Scientist: The target is a peptidase inhibitor family I36 protein from Actinomycetes, possibly one domain of it, and the binder is an antibody Fv.

The target sequence is MRKIRTALAVAVGTAAAIVTLPGTSATAATTAWGSCVQGSVCFYTGSNGTGSVCAWSGADPDWTQGTSKCSWSQTKNVKSVWNRGTSSGYTGVAYYQWKDYTTRKGCTPQGGRGNLAGTYMLKSHRWVDGNCG

The starting design is VH: QVQLVQSGAEVKKPGASVKVSCKASGYISKYNAVHWVRQAPGQGLEWMGNIFVLYGATNYAEKFKNRVTMTRDTSISTAYMELSRLRSDDTAVYYCARTDLVARMVYWGQGTLVTVSS VL: DIVMTQSPLSLPVTPGEPASISCRSSQNLSLNEGENLLEWYLQKPGQSPQLLIYKASNRASGVPDRFSGSGSGTDFTLKISRVEAEDVGVYYCFQNVKAPYTFGQGTKVEIK

Co-folded model of the target and the binder:
Amino acid sequence: MRKIRTALAVAVGTAAAIVTLPGTSATAATTAWGSCVQGSVCFYTGSNGTGSVCAWSGADPDWTQGTSKCSWSQTKNVKSVWNRGTSSGYTGVAYYQWKDYTTRKGCTPQGGRGNLAGTYMLKSHRWVDGNCG
Amino acid sequence: QVQLVQSGAEVKKPGASVKVSCKASGYISKYNAVHWVRQAPGQGLEWMGNIFVLYGATNYAEKFKNRVTMTRDTSISTAYMELSRLRSDDTAVYYCARTDLVARMVYWGQGTLVTVSS
Amino acid sequence: DIVMTQSPLSLPVTPGEPASISCRSSQNLSLNEGENLLEWYLQKPGQSPQLLIYKASNRASGVPDRFSGSGSGTDFTLKISRVEAEDVGVYYCFQNVKAPYTFGQGTKVEIK
């Protein structure tokens, strides 16, 4: 079964060169939480949706391989997440330190965004049902 | 057991708005979503949109995006769907449905008939 | 939008015999590998819809084992091994993978 993994127009780091305005739409330059398309989950290297970003429209058992590689996954930690997933078939997105969903580091409910409790190097994610906390 | 009770039937004129409520009883996980589904007389089911209760994130079908607003009030376990600029082809039974932790649209309200006539 | 196409739209049945309903989607229905977000609902006459099957093949709580779902990718099937009089109503498939979420047209099952 093949999932659609969308390489979003975000691949190349960039965005957050300059100070952001909270609540500003995508047209307000490089604001926080940029480049996260509805239906996707987006992982950021900085707090509050800043820094480099990797995004997916489906699960990925290994961020370092496949057509939807995360170029910085082996060198930078994730600090914030935006789960713009829209399916109610799941309660949230869980993310893991290692490939193949190994060593869960957290879970972000559908529609939620925020900083992780720590900063983690992550290698896989999937949508889950059940408790997301 | 969760039960959903919707507000009563409404008769509206074209151009008006309607706001349907959906009150839940019993335990509901904070991770739940509320869907709104309508059914015109003699027709099939049509998904209108949903709201994830924890953060209030909404998703609307394009057909309704500019006329529908979905909200919730967690203090009274109630979700709302407001549809504006009503037309006669908005005459339908409007259902709310809620998810729980492990199942999808498991809980359904009894339906609210909205009749739009001039 | 993902279009969901059911066949047949009308299905007269004799009690005790099997029934089968097809649902085809215009796109793949998975976010997680191996999990298809395809649901089946039954709306009995005069009632609200009720969930029968989720993730293509899992029966919801309280649903009899004469109901089974199968399929993957874009082709899905609901089977009733022995139709009972209480199984009459309209059956809908529903995709929950990509908004806007969509129902099939419905298959009306009725006793001959």

Where is the site?

Colleague: Mostly on loops, around target Thr86 to Thr91, Pro109 to Gly112, and Trp127 to Cys132. Binder residues carry HC or LC, for heavy or light chain, and are numbered sequentially along each; unprefixed residues are the target's. All structures and outcomes here are computed, so experiments might disagree.

Scientist: Each trial faces the best design so far, the reference. What does LC p.Lys98Gln do, replacing a lysine with no lasting target contact?

Colleague: It is predicted to bind far worse than the start. No reliable pose emerges, which the lysine's contacts don't explain.

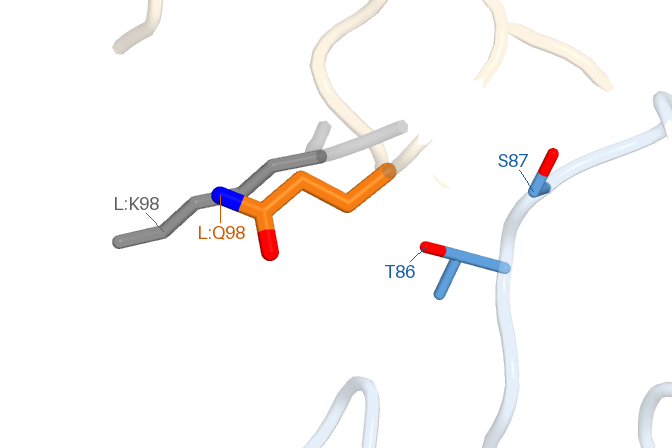
LC p.Lys98Gln is overlaid on the reference pose near Thr86 and Ser87, with the old side chain gray, the new orange and target residues blue. Each close-up shows one of several predicted models, with close polar atoms joined by dashes; the discussion ignores those that don't recur across predictions.

Scientist: And LC p.Glu33Pro, where the glutamate also lacks a steady partner?

Colleague: Predicted binding is about unchanged. Proline only grazes Ala59, and the start remains the reference.

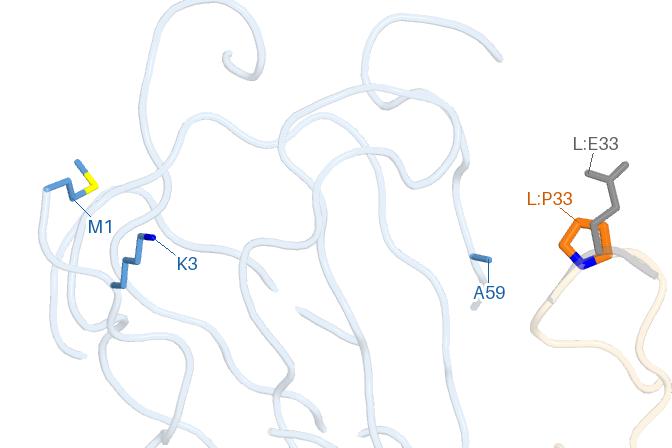
LC p.Glu33Pro is shown with target Met1, Lys3 and Ala59.

Scientist: Take HC p.Arg104His + LC p.Asn32Ala + LC p.Leu37Tyr. The arginine forms a salt bridge with Asp129, the asparagine hydrogen-bonds to Tyr90 and the Trp127 backbone, and the leucine rests against Tyr90.

Colleague: That design is much less likely to bind, by the model, and has no dependable placement. Lost polar contacts or crowding at Tyr90 could be responsible.

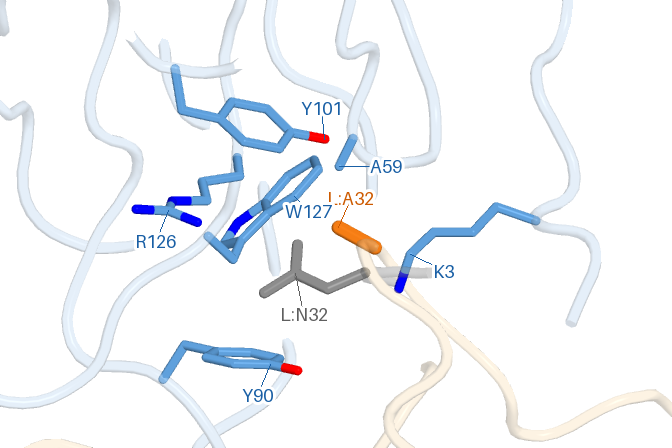
LC p.Asn32Ala is overlaid on the reference pose near Ala59, Tyr90 and Trp127.

Scientist: What about HC p.Tyr55Arg + HC p.Thr99Phe + LC p.Asn96Val? The tyrosine lies against Pro109 and Gly112, the threonine skims Ser88, and the asparagine hydrogen-bonds to Ser87 and Ser88.

Colleague: The set is computed to be strongly unfavorable, leaving the pose uncertain. Valine cannot make side-chain hydrogen bonds to Ser88, though any of these swaps might be the cause.

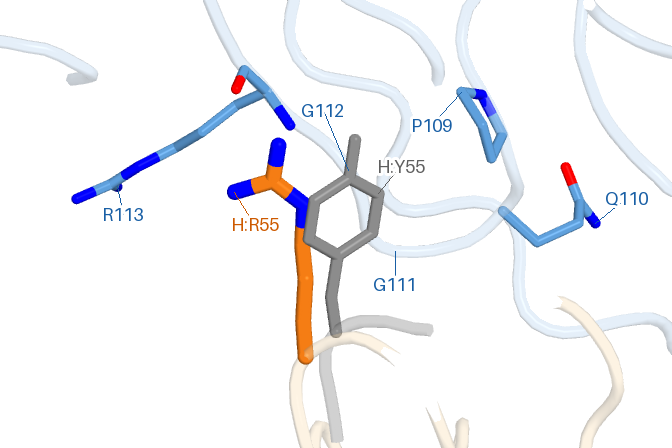
HC p.Tyr55Arg is overlaid on the reference pose beside Pro109 to Arg113.

Scientist: Consider HC p.Tyr55Phe + LC p.Ser30Leu + LC p.Leu37Met + LC p.Tyr101Gln. HC Tyr55 meets Pro109, LC Ser30 has no stable contact, LC Leu37 meets Tyr90, and LC Tyr101 hydrogen-bonds to Thr86 and Ser87.

Colleague: It is a far poorer predicted binder, without a convincing pose. Losing the ring beside Thr86 may contribute, but this trial cannot isolate it.

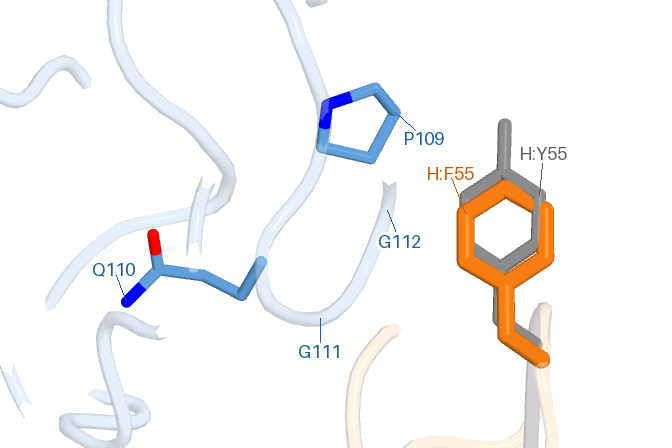
HC p.Tyr55Phe is overlaid on the reference pose beside Pro109 to Gly112.

Scientist: HC p.Phe52Pro replaces a ring covering Thr86, Ser87, Ser88 and Gln110. What happens?

Colleague: The swap is predicted to weaken binding. Proline holds no steady contact, and HC His35 loses its hydrogen bond to Ser88. Some packing appears elsewhere, but apparently too little to replace the broad aromatic surface.

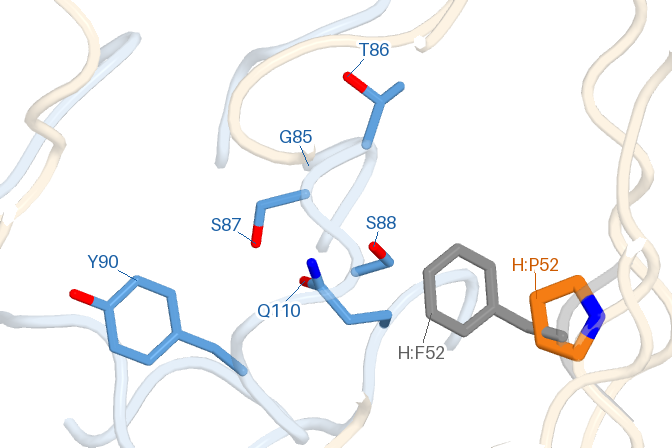
HC p.Phe52Pro is shown with Thr86, Ser87, Ser88 and Gln110.

Scientist: How does LC p.Glu33Lys + LC p.Gly34Ser + LC p.Tyr101His fare? Only the tyrosine steadily engages the target, at Thr86 and Ser87.

Colleague: It is a better predicted binder and becomes the reference. Histidine hydrogen-bonds to the Thr86 backbone and to Ser88, while the other new residues stay unengaged and LC Leu31 loses its backbone bond to Ala59. A smaller polar ring may suit this hydroxyl-rich loop, though the credit belongs to the set.

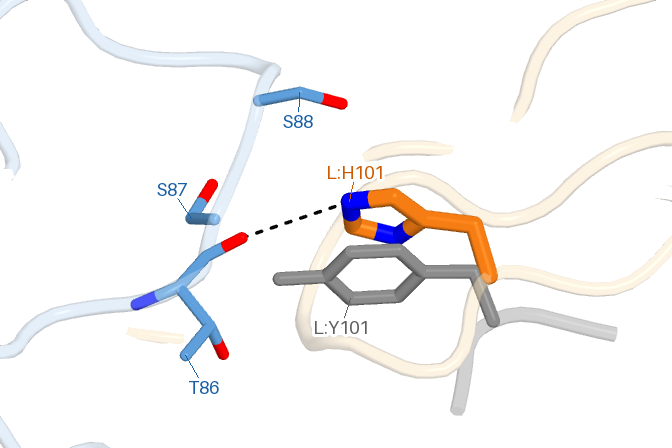
LC p.Tyr101His is shown with Thr86, Ser87 and Ser88.

Scientist: Next is HC p.Tyr31Met + HC p.Tyr55Arg + LC p.Asn32Asp. HC Tyr31 contacts Thr91, Pro109, Asn131 and Cys132; HC Tyr55 covers Pro109, Gly111 and Gly112; LC Asn32 bonds to Tyr90 and Trp127.

Colleague: This is predicted to bind much worse, and its placement is unresolved. Possibly the aromatic packing is missed, or the hydrogen-bond donor that asparagine has and aspartate lacks.

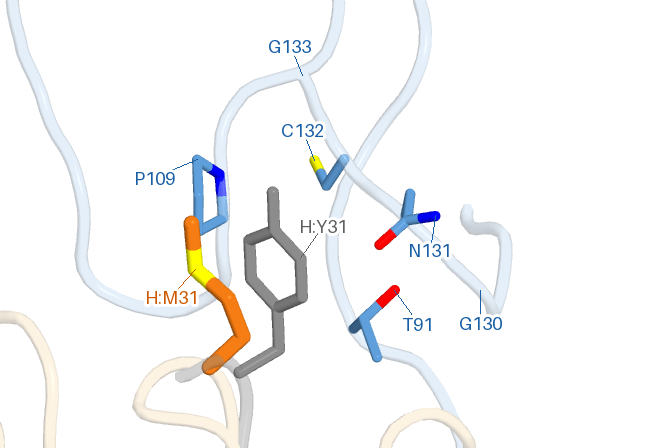
HC p.Tyr31Met is overlaid on the reference pose near Thr91, Pro109, Asn131 and Cys132.

Scientist: And HC p.Val102Arg + HC p.Ala103Arg + LC p.His101Glu? The valine brushes Gly89 and Asp129, the alanine sits against Gly89 and Tyr90, and the histidine bonds to Thr86 and Ser88.

Colleague: It is about as likely to bind, by the model, so the reference stays. HC Arg102 forms a salt bridge with Asp129, HC Arg103 bonds to the Ser88 and Tyr90 backbones, and LC Glu101 bonds to Ser88. The cost of stripping water from these charges may cancel the gains.

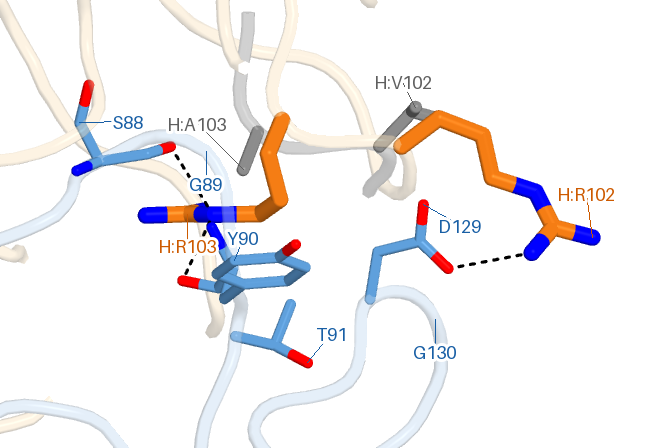
HC p.Val102Arg + HC p.Ala103Arg is shown with Ser88 to Thr91, Asp129 and Gly130.

Scientist: What of HC p.Phe52Leu + HC p.Leu101Phe + LC p.Lys55His? The phenylalanine contacts Ser88 and Gln110, the leucine shares a backbone hydrogen bond with Gly130, and the lysine pairs with Asp129.

Colleague: Together they are predicted to weaken binding greatly. The pose moves, and although HC Phe101 keeps the backbone bond, HC Leu52 retains only Gln110 and LC His55 makes no salt bridge. Either loss could matter.

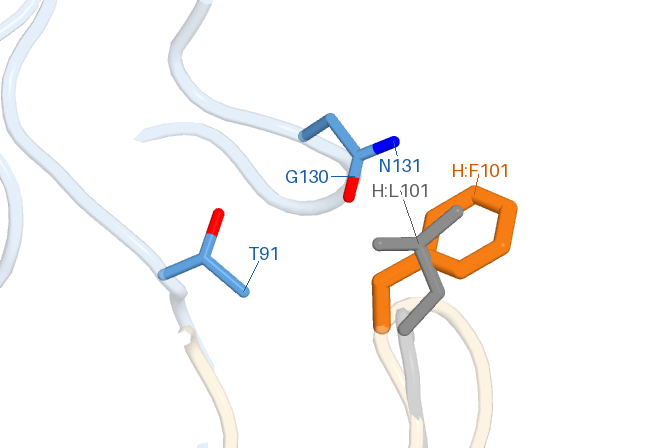
HC p.Leu101Phe is shown with Thr91, Gly130 and Asn131.

Scientist: LC p.His101Ser changes just the histidine that bonds to Thr86 and Ser88. What follows?

Colleague: The design is far less likely to bind, by the model, and finds no trustworthy pose. Serine is polar too, but probably too short to reach those partners.

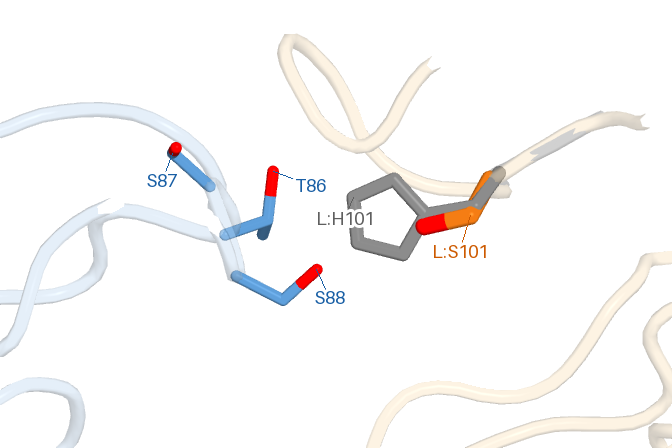
LC p.His101Ser is overlaid on the reference pose near Thr86, Ser87 and Ser88.

Scientist: Then HC p.Phe52Ala + HC p.Val102Lys + LC p.Leu37Tyr? The phenylalanine meets Ser88 and Gln110, the valine skims Gly89 and Asp129, and the leucine leans on Tyr90.

Colleague: That is a much poorer predicted binder, with no settled arrangement. Both removing the ring and putting tyrosine beside Tyr90 echo earlier setbacks, but their effects are inseparable here.

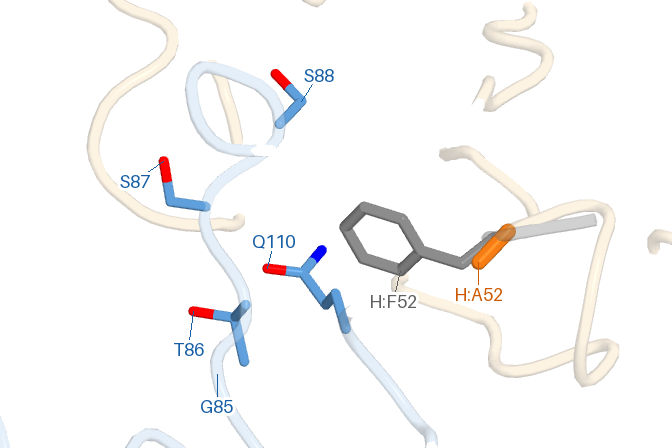
HC p.Phe52Ala is shown with Gly85 to Ser88 and Gln110.

Scientist: Take HC p.Phe52Leu + HC p.Ala103Tyr + LC p.Val97Gln + LC p.His101Ile. Besides that same phenylalanine, it replaces the alanine against Gly89 and Tyr90, a valine grazing Ser87, and the histidine bonded to Thr86 and Ser88.

Colleague: It is computed to be highly unfavorable. In an altered pose, leucine keeps only Gln110, tyrosine only Tyr90, and glutamine and isoleucine make glancing contacts. HC Leu101 also lets go of Gly130. A looser hold around Ser88 is a plausible cause, since isoleucine's side chain cannot hydrogen-bond.

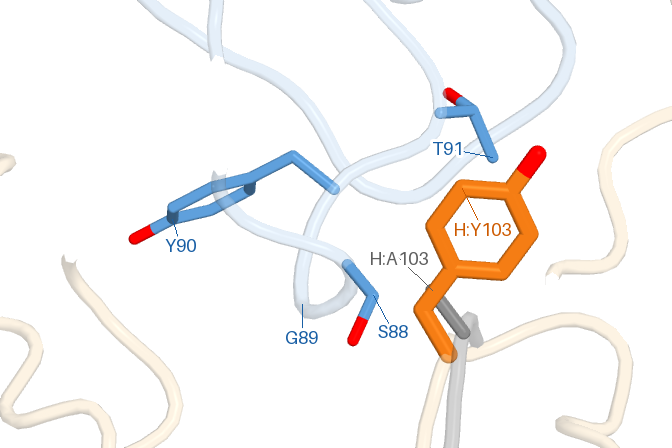
HC p.Ala103Tyr is shown with Ser88 to Thr91.

Scientist: What does LC p.Lys55Asp do at the salt bridge with Asp129?

Colleague: It is predicted to weaken binding sharply, and no credible pose remains. The likely reason is that an attractive pair gives way to neighboring negative charges.

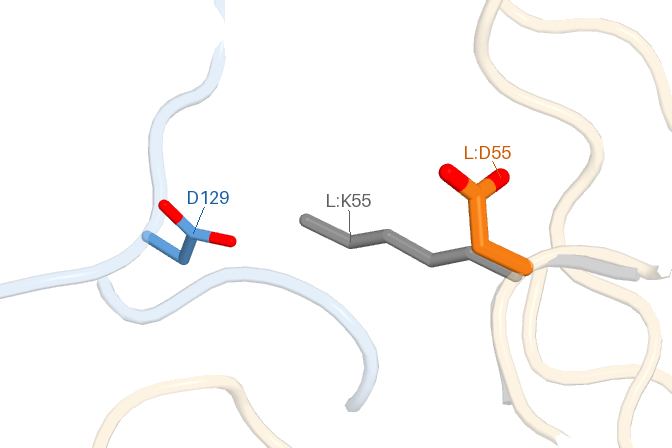
LC p.Lys55Asp is overlaid on the reference pose beside Asp129.

Scientist: How about LC p.Lys98Gln on the current reference, where the lysine lightly brushes Thr86 and Ser87?

Colleague: This time it is predicted to bind better, and it becomes the reference. Glutamine brushes the same residues, while LC Leu31 regains its backbone bond to Ala59. Local contacts don't explain the reversal from the first trial; the effect seems to depend on the surrounding sequence.

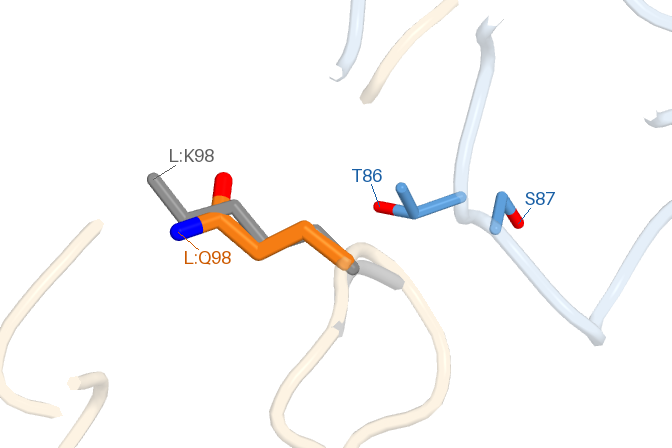
LC p.Lys98Gln is shown with Thr86 and Ser87.

Scientist: And HC p.Ala33Val + HC p.Ala57Val + HC p.Thr99Val + LC p.His101Glu? HC Ala33 has no regular partner, HC Ala57 grazes Gly111, HC Thr99 skims Ser88, and LC His101 bonds to Thr86 and Ser88.

Colleague: The combination is predicted to strengthen binding and is kept. HC Val33 now presses against Ser88 and HC Val57 against Gly111, while HC Val99 still only skims Ser88. LC Glu101 hydrogen-bonds to Ser88's backbone and side chain. HC Leu101 gains contact with Gly89 and Tyr90, though HC Tyr31 loses Pro109 and a bond to Gly133. The slightly larger side chains may fill gaps, but no swap earns the credit alone.

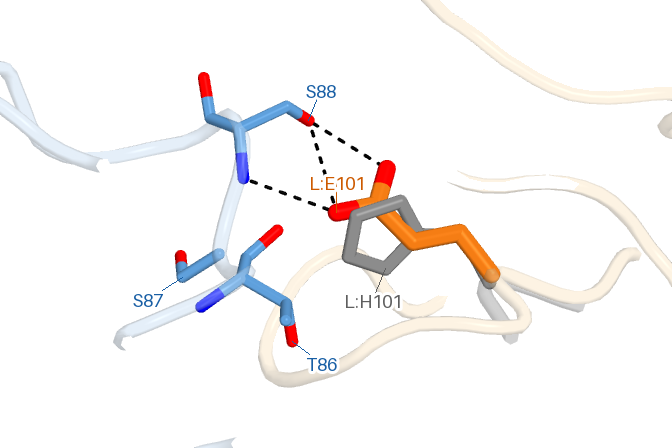
LC p.His101Glu is shown with Thr86, Ser87 and Ser88.

Scientist: Which design is best overall?

Colleague: That one, a far better predicted binder than the start. It carries HC p.Ala33Val + HC p.Ala57Val + HC p.Thr99Val + LC p.Glu33Lys + LC p.Gly34Ser + LC p.Lys98Gln + LC p.Tyr101Glu.

Its sequence is VH: QVQLVQSGAEVKKPGASVKVSCKASGYISKYNVVHWVRQAPGQGLEWMGNIFVLYGVTNYAEKFKNRVTMTRDTSISTAYMELSRLRSDDTAVYYCARVDLVARMVYWGQGTLVTVSS VL: DIVMTQSPLSLPVTPGEPASISCRSSQNLSLNKSENLLEWYLQKPGQSPQLLIYKASNRASGVPDRFSGSGSGTDFTLKISRVEAEDVGVYYCFQNVQAPETFGQGTKVEIK

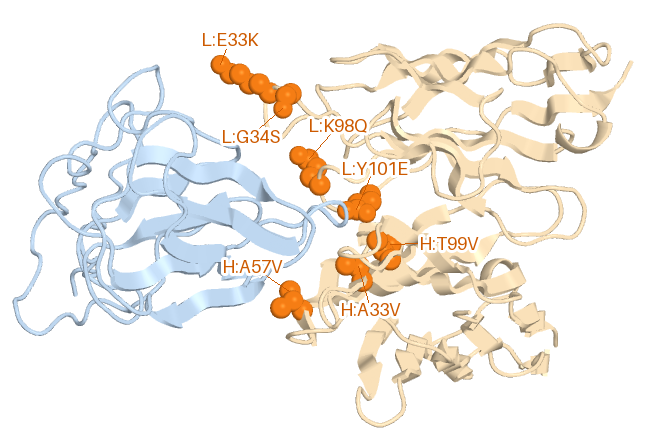
The final complex shows the target pale blue, the binder pale orange, and side chains differing from the start as orange spheres.

Scientist: So what does this target want from a binder?

Colleague: The predictions favor enclosing the Thr86 to Ser88 loop, with an aromatic ring at HC 52, hydrogen bonds from HC His35 and LC Asn96, and a polar side chain with enough reach at LC 101, such as histidine or glutamate. Valines at HC 33, 57 and 99 are favored as a group with that glutamate. Asp129 calls for positive partners, LC Lys55 most clearly and probably HC Arg104. Around them, HC Tyr31 and HC Tyr55 supply aromatic packing, LC Asn32 and LC Leu37 hold Tyr90, and the HC Leu101 backbone bonds to Gly130, though these positions change only in combinations.

The predictions argue against removing the HC 52 ring, putting an acid at LC 55, or shortening LC 101 to serine. Extra charged contacts need not improve predicted binding, and a swap at the edge of the interface is best judged in the sequence that will carry it.